# Recognition of an Imm33-like domain by an antibody Fv

The target is an Imm33-like domain-containing protein from Chromobacterium, and the sequence shown may be one domain of it. The site combines strands bearing nonpolar side chains and a lysine with loops bearing aromatic, polar and acidic residues.

Target sequence: MQNSQEQIEICQKYSSEIIAPDDGEMIAIALETIGQLPIRGIRTFKQDGDNISWFFYCGDFSEAPDFFKPMHLSHLNEYLPEVMKYLCLEPGYKFMVDPYGFEDVWKEI

Starting Fv: VH: QVQLVQSGAEVKKPGASVKVSCKASGYIFIAASIHWVRQAPGQGLEWMGYILPIEDKIKYNEKFKGKATMTSDTSASTAYMELSSLRSDDTAVYYCARRKGKLNLFDYWGQGTTVTVSS VL: DIVMTQSPSTLSASVGDRVTITCKASQSIDTEVAWYQQKPGKAPKLLISDASTLESGVPSRFSGSGSGTEFTLTISSLQPDDFATYFCQQYYSKPVTFGQGTKLEIK

Modelled complex:
């Protein structure tokens, strides 16, 4: 996927390097939470053998073993179009957003 | 295969601090809480608290507030527990453990780190 | 805090014996009890959750029962590998608490 101007602008706004996800990368998404607010994203460092760096959920987090489902990145826009502009934030970044203008973006140490 | 591998044994003098590490593998590190449990010599187990990295959430058992500091490094899939102002009664084996789903019981444990505090 | 009291503190038994370890909670905790086995120098191993649910890979000679305030762990026919210390744990409320342990010794 090509980086969008909005993705570049978000990275610049929050002092992030611009790190696009790899081609064919998977994401983790809590499908059963879609529709709740706020929308949350966390980008982690990939571990050995992982093909996932992005995690998305809405509303409250749950430690249930099946909370996150893997999904091809190419399908993400169909489910959470609101998160597409954040995809180039470097690993370590987190965000929370809603459709009413709230945006919080930060990097964990 | 879920694994929790802890740092090695430590011998410390009273007043010092120690930082125990717990490196996780075989699961999504940020999505499960890491709990710390201590076992003093000849005694039972005491729950010390947890860290849940995805939510930046830390909870301490009241008994250990001010003694223990829990942190994590998600880039290394590693949790840490630091004990400050060590006293002889801080001598114990310290375990990290993973919570089983939403239940506050523990299905995987680190091998334990022995901390010995002696004059 | 919920106090978990185990009995006996030490139990001597022979291979083939049936043994029972009891754990009493200071208040009703429904069935939210786990049992652990710990061998010297090793971390605890989860055996049973929800008072009676056997964890994967745990031999069927282990069983648990109880609800409310009294819980038991039973080993129907002791094997040499079963000589260890056993702990109950409540997870009904925080802080989670453990029994003081029961040492099961060969004799």
């Amino acid at each position: 996927m090509q980086n969008s101007q909005e993705q570049i602008e978000i990275c610049q706004k929050y002092s992030s390097e611009i790190i696009a996800p790899d081609d064919g990368e998977m994401i983790a998404i809590a499908l059963e939470t879609i529709g709740q607010l706020p929308i949350r994203g966390i980008r982690t460092f990939k571990q050995d053998g992982d093909n996932i760096s992005w995690f998305f959920y809405c509303g409250d987090f749950s430690e249930a073993p099946d909370f996150f489902k893997p999904m091809h990145l190419s399908h993400l826009n169909e489910y959470l179009p609101e998160v597409m502009k954040y995809l180039c934030l470097e690993p370590g970044y987190k965000f929370m957003v809603d459709p009413y203008g709230f945006e919080d973006v930060w990097k964990e140490i | 295969q879920v694994q929790l591998v802890q740092s090695g044994a430590e011998v410390k003098k009273p007043g010092a601090s120690v930082k125990v590490s717990c490196k996780a593998s075989g699961y999504i590190f940020i999505a499960a809480s890491i709990h710390w449990v201590r076992q003093a010599p000849g005694q039972g187990l005491e729950w010390m608290g947890y860290i849940l990295p995805i939510e930046d959430k830390i909870k301490y058992n009241e008994k250990f507030k001010g003694k223990a500091t829990m942190t994590s490094d998600t880039s290394a899939s590693t949790a840490y527990m630091e004990l400050s102002s060590l006293r002889s009664d801080d001598t114990a084996v310290y375990y990290c453990a993973r919570r089983k789903g939403k239940l506050n019981l523990f299905d995987y444990w680190g091998q334990g780190t022995t901390v010995t505090v002696s004059s | 805090d919920i106090v978990m009291t185990q009995s006996p503190s030490t139990l001597s038994a022979s291979v083939g014996d049936r043994v029972t370890i009891t754990c009493k909670a200071s208040q009703s905790i429904d069935t939210e009890v786990a049992w652990y086995q710990q061998k010297p120098g090793k971390a605890p191993k989860l055996l049973i959750s929800d008072a009676s649910t056997l964890e994967s890979g745990v031999p069927s000679r282990f069983s648990g029962s109880g609800s409310g305030t009294e819980f038991t762990l039973t080993i129907s026919s002791l094997q040499p590998d079963d000589f260890a210390t056993y702990f109950c744990q409540q997870y009904y409320s925080k802080p989670v608490t453990f029994g003081q342990g029961t040492k099961l010794e060969i004799k």

All structures and effects on binding described here are predicted by computation, and none has been measured at the bench. Antibody residues are marked HC (heavy chain) or LC (light chain), and unmarked residues belong to the target. Numbering is sequential along each chain. Each mutant is compared with the parent sequence, meaning the best design up to that point.

## CDR-H1 and CDR-H2 across the site

The first mutant combines HC I30D and HC L52T. In the parent sequence, HC I30 rests against target residues I42, T44 and F55, and HC L52 against F61. The pair ranks far worse and is dropped. No reliable complex is modelled, so the new contacts are unknown. Polar groups probably suit this largely nonpolar surface poorly, although the two effects cannot be separated.

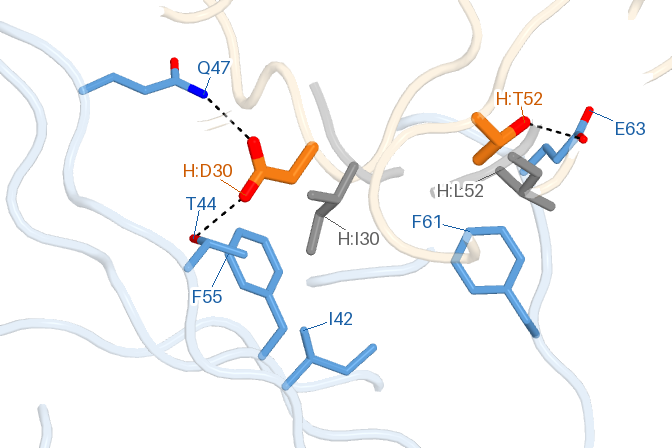
HC I30D and HC L52T near target I42, T44, F55 and F61, with old side chains gray, new ones orange and target residues blue. These views use one predicted model apiece and draw its polar contacts as dashes; the text follows the consensus of the predictions, so the two can differ.

HC S33Y and HC I54Q replace a serine that hydrogen-bonds to E63 and an isoleucine seated among I42, Y57, F61 and F68. This mutant is predicted to be strongly deleterious, and its placement on the target is also uncertain. A bulky ring at a small polar position, an amide in a hydrophobic cluster, or both could be responsible.

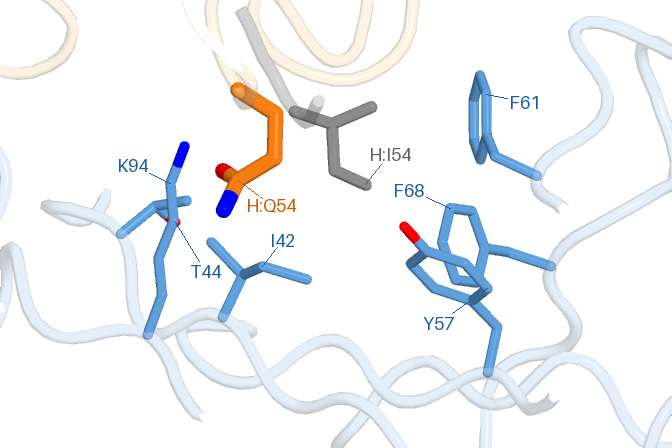
HC I54Q, laid onto the parent's pose, among target I42, Y57, F61 and F68.

HC I28F and HC A32R alter an isoleucine lying against F55 and an alanine that only grazes E63. The mutant ranks better and becomes the parent sequence. HC F28 reaches I52 as well as F55, and HC R32 forms a salt bridge with E63. The backbones of HC Y27 and HC F29 gain hydrogen bonds to Q47, and HC K102 meets E63. Broader packing and charge pairing may both contribute.

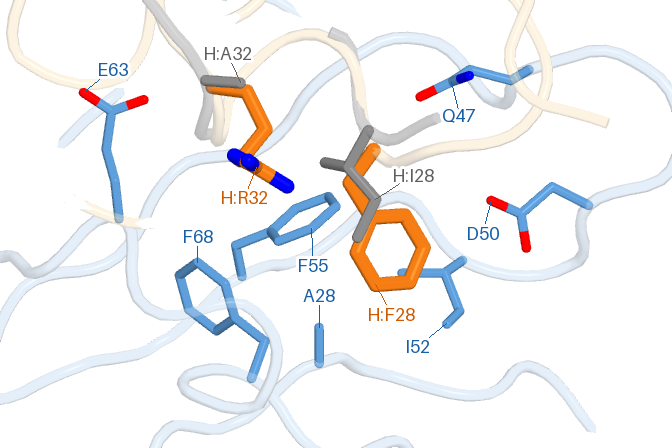
HC I28F and HC A32R with target Q47, I52, F55 and E63.

HC I30Q changes only the isoleucine that touches I42, T44 and F55. It ranks far worse. Glutamine makes only glancing contact with I42, T44 and K94. Despite some new contacts elsewhere, the backbone bonds to Q47 disappear and HC F28 leaves I52, suggesting that a nonpolar residue here seats the surrounding loop.

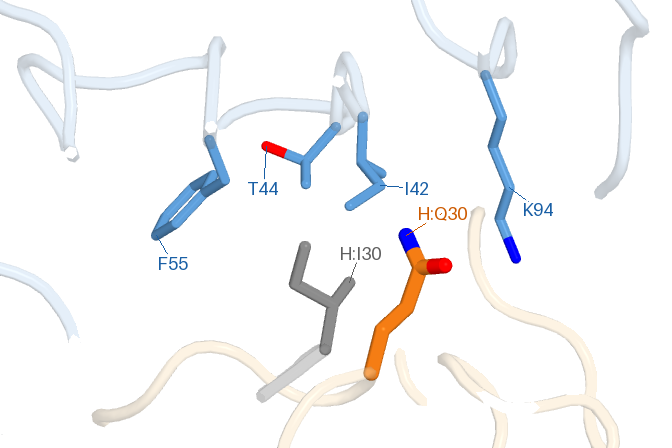
HC I30Q beside target I42, T44, F55 and K94.

HC I54V and HC E55A shorten the isoleucine among I42, Y57, F61 and F68 and a glutamate that leans on F61. The predicted effect is strongly deleterious. With no dependable structure to inspect, lost packing around F61 is only a plausible explanation.

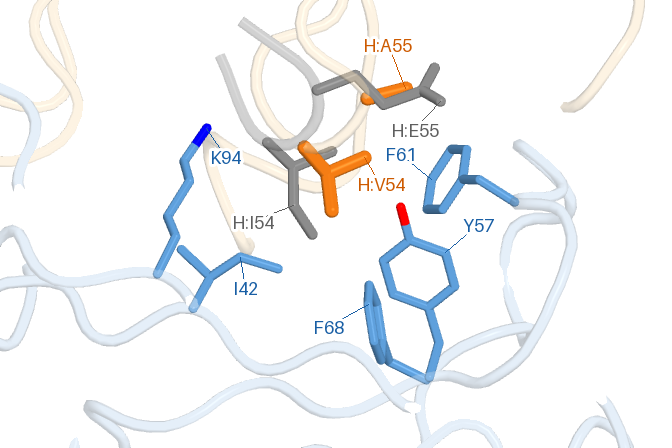
HC I54V and HC E55A with target I42, Y57, F61 and F68.

## CDR-H3 and the target loop around E63

HC K102D reverses the charge of a lysine lying against E63. It ranks far better and is carried forward. The aspartate fits against S62 and E63, hydrogen-bonding to S62 and to the E63 backbone, which HC R32 now bonds to as well. These interactions apparently outweigh the like charge nearby: an acidic target residue still offers a backbone to a short hydrogen-bond acceptor.

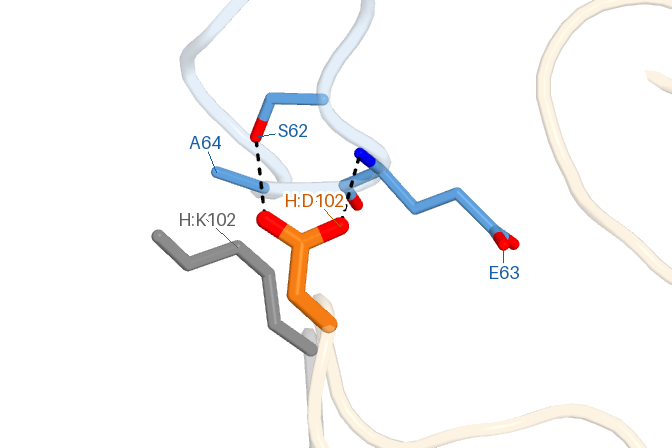
HC K102D beside target S62, E63 and A64.

HC L52V and HC R99F replace the leucine on F61 and an arginine salt-bridged to E63. Together they are predicted to be strongly deleterious. Valine still touches F61 and phenylalanine lies against E63, but the salt bridge is gone. HC R32 also loses its bridge and backbone bond to E63, and HC P53 its backbone bond to K94. Disruption of the polar network is a likely cost.

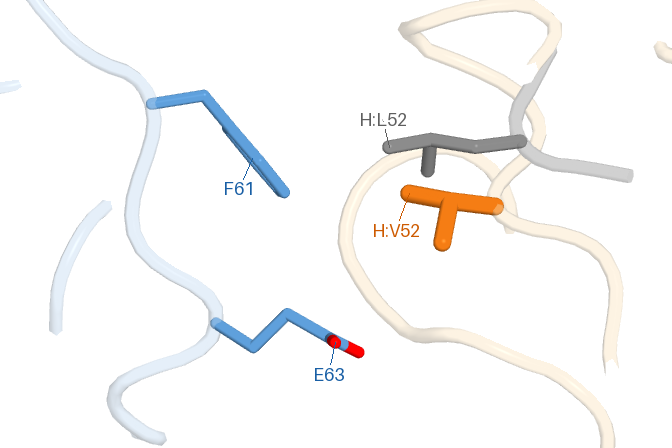
HC L52V with target F61 and E63.

HC Y27F and HC D102A change a tyrosine whose backbone bonds to Q47 and the aspartate that engages S62 and E63. The mutant ranks worse. HC F27 keeps the backbone bond, whereas alanine scarcely reaches E63 and HC R32 loses its bond to the E63 backbone. The contacts point toward the alanine, although it is not tested alone.

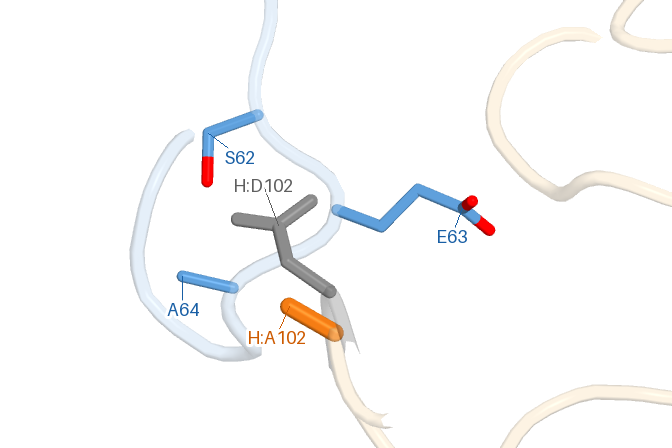
HC D102A beside target S62, E63 and A64.

## Polar contacts at K94, S62, Q47 and E63

HC D56M replaces an aspartate that lies against K94, pairs with its charge and hydrogen-bonds to W106. The substitution is predicted to be strongly deleterious. Methionine finds no lasting partner and the Fv shifts, losing CDR-H1 contacts with Q47, F55 and I42. The aspartate's polar interactions may therefore help orient the whole antibody.

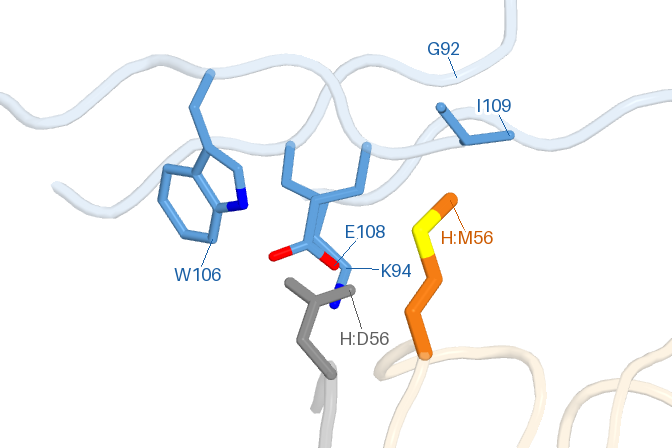
HC D56M near target K94, W106 and E108.

HC D102N puts a neutral amide in place of the carboxylate bonded to S62 and the E63 backbone. It ranks worse. Asparagine keeps those bonds and removes the like-charge pairing, yet HC R32 loses its bond to the E63 backbone and HC I54 a backbone bond to K94. The negative charge may help position the antibody's own arginine.

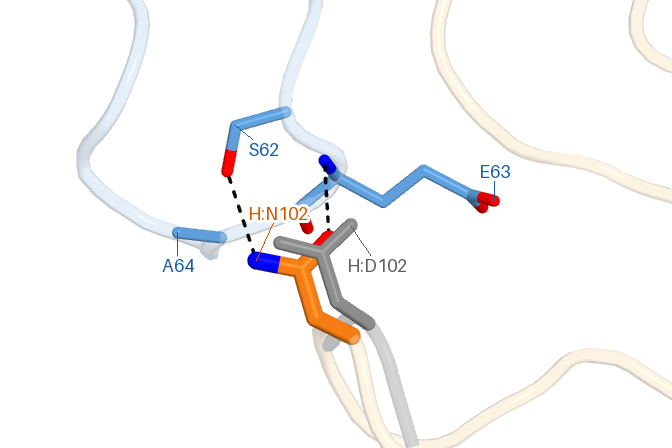
HC D102N with target S62, E63 and A64.

HC Y27F and HC F28I alter the tyrosine bonded through its backbone to Q47 and the ring spanning I52 and F55. This combination is predicted to be deleterious. HC F27 has no persistent contact, HC I28 reaches only F55, and HC I30 loses I42. The result fits a preference for the larger side chain at HC position 28, without isolating it.

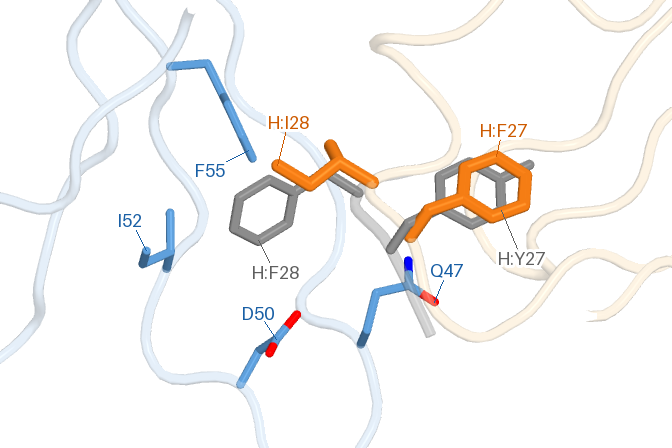
HC Y27F and HC F28I near target Q47, D50, I52 and F55.

HC R99K and HC G101S change an arginine paired with E63 and a glycine that skims E63, A64 and P65. The pair is predicted to be neutral, and the parent sequence is retained. Lysine preserves the salt bridge while serine remains peripheral, so positive charge seems to be the main requirement at HC position 99.

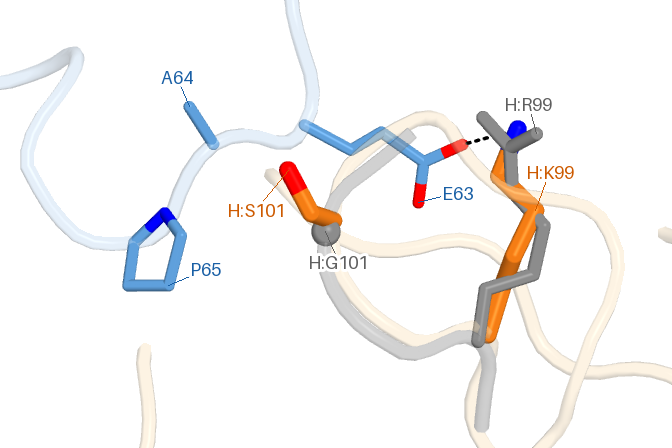
HC R99K and HC G101S beside target E63, A64 and P65.

## The surface around F55, F61 and F68

HC I30Q recurs, now alongside the inherited HC D102, again replacing the isoleucine on I42, T44 and F55. The mutant ranks far worse. Glutamine hydrogen-bonds to T44, but the backbone bonds to Q47 and the contact between HC F28 and I52 are lost. New polar contacts appear unable to make up for the nonpolar packing.

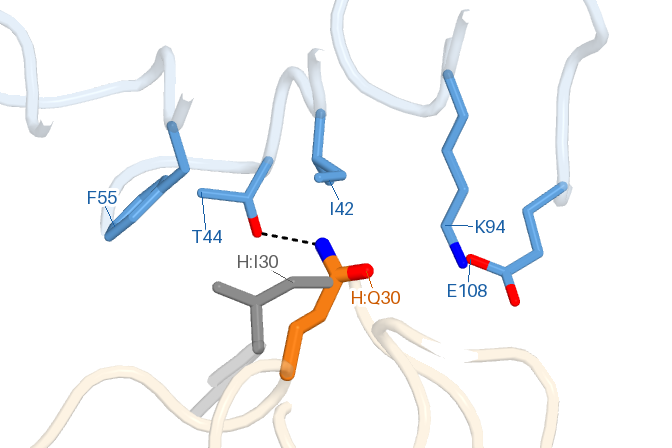
HC I30Q among target I42, T44, F55 and K94.

HC R32G and HC L52I remove an arginine that grips the side chain and backbone of E63 and reshape the leucine on F61. The prediction is strongly deleterious. Isoleucine maintains contact with F61, while glycine hardly meets F61 or E63. Loss of the arginine is the more visible cause, although altered branching at HC position 52 may also matter.

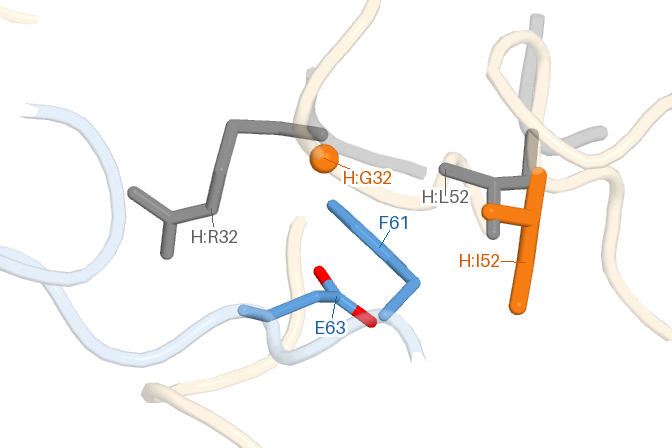
HC R32G and HC L52I with target F61 and E63.

HC I54L substitutes an isomer for the residue that sits among I42, Y57, F61 and F68 and bonds through its backbone to K94. It ranks far worse. Leucine keeps all the same partners, so the contacts do not explain the result. A requirement for isoleucine's particular shape is one possibility.

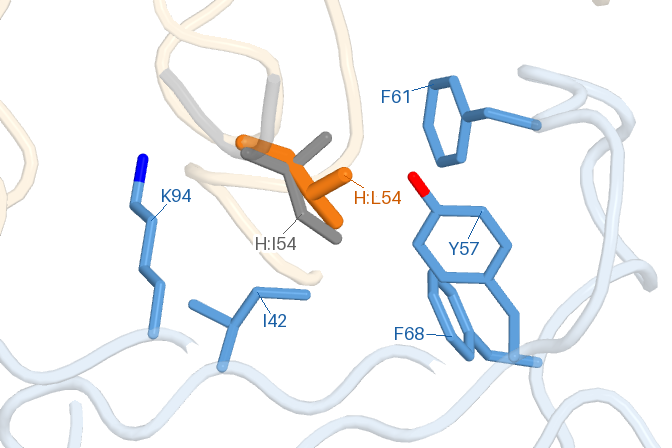
HC I54L among target I42, Y57, F61, F68 and K94.

HC A31I and LC E32N replace an alanine touching F68 and a glutamate with no consistent target partner. The mutant is predicted to be beneficial and becomes the parent sequence. HC I31 spans F55 and F68, while LC N32 remains unengaged. HC F28 gains D50 and HC D102 gains A64, although the backbone bonds to Q47 and from HC I54 to K94 are lost. Added nonpolar packing is the likelier source of the gain, but a light-chain effect is not excluded.

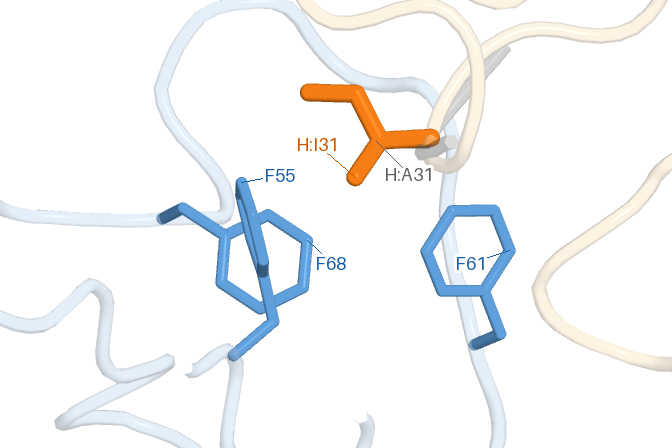
HC A31I beside target F55, F61 and F68.

HC I54Y and HC R99K change the isoleucine among I42, Y57, F61 and F68 and an arginine bridged to E63. This mutant ranks far worse. Tyrosine keeps those neighbours, adds F55 and hydrogen-bonds to its backbone, while lysine keeps the salt bridge. The richer contacts do not account for the outcome. Because HC R99K was part of a neutral pair, poor accommodation of the large ring is the more plausible cause.

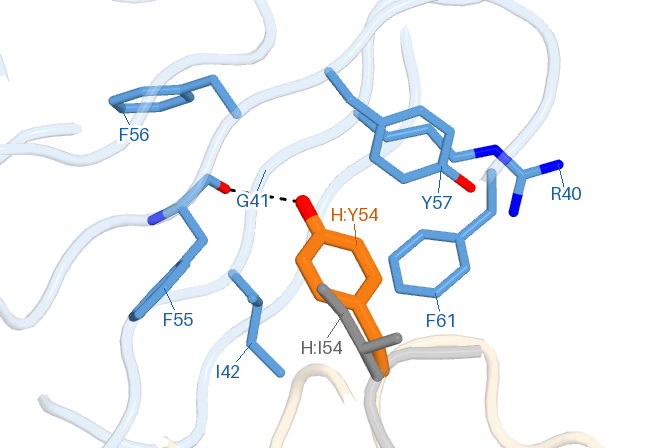
HC I54Y with target I42, F55, Y57 and F61.

HC I31L moves the branch point of the side chain spanning F55 and F68. It is predicted to be deleterious and is not kept. Leucine touches both rings, but neighbouring HC I30 loses F55, suggesting that adjacent isoleucines share this surface more comfortably.

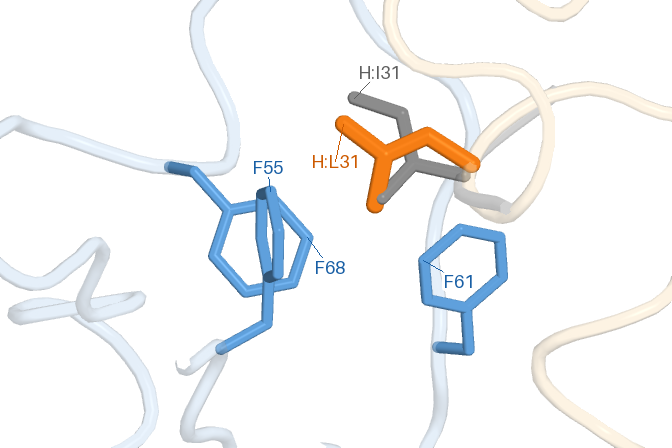
HC I31L near target F55, F61 and F68.

## The interface as a whole

The best design carries HC I28F, HC A31I, HC A32R, HC K102D and LC E32N. It ranks far better than the starting Fv, and its interface is modelled with confidence.

Its sequence: VH: QVQLVQSGAEVKKPGASVKVSCKASGYFFIIRSIHWVRQAPGQGLEWMGYILPIEDKIKYNEKFKGKATMTSDTSASTAYMELSSLRSDDTAVYYCARRKGDLNLFDYWGQGTTVTVSS VL: DIVMTQSPSTLSASVGDRVTITCKASQSIDTNVAWYQQKPGKAPKLLISDASTLESGVPSRFSGSGSGTEFTLTISSLQPDDFATYFCQQYYSKPVTFGQGTKLEIK

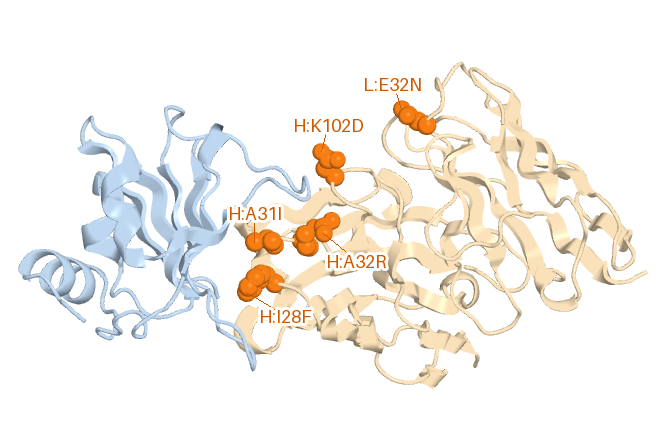
The whole final complex, with the target pale blue, the Fv pale orange and side chains that differ from the start as orange spheres.

The predictions favor a heavy-chain interface built on closely fitted nonpolar side chains. HC F28, HC I30 and HC I31 surround target F55, HC L52 rests on F61, and HC I54 sits among I42, Y57, F61 and F68. Shape appears to matter along with hydrophobicity, since leucine ranks below isoleucine at HC position 31 and far below it at HC position 54.

Around this core, the predictions favor HC D56 facing K94 and W106, and a polar network at E63 made of HC R32, the small hydroxyl side chain of HC S33, and arginine or lysine at HC position 99. Aspartate is the preferred residue of those tried at HC position 102, although in the final model it lies against E63 and A64 without its earlier hydrogen bonds. The changes to avoid are polar residues at HC position 30, a different size or branching at HC position 54, and removal of the charged partners of E63 and K94.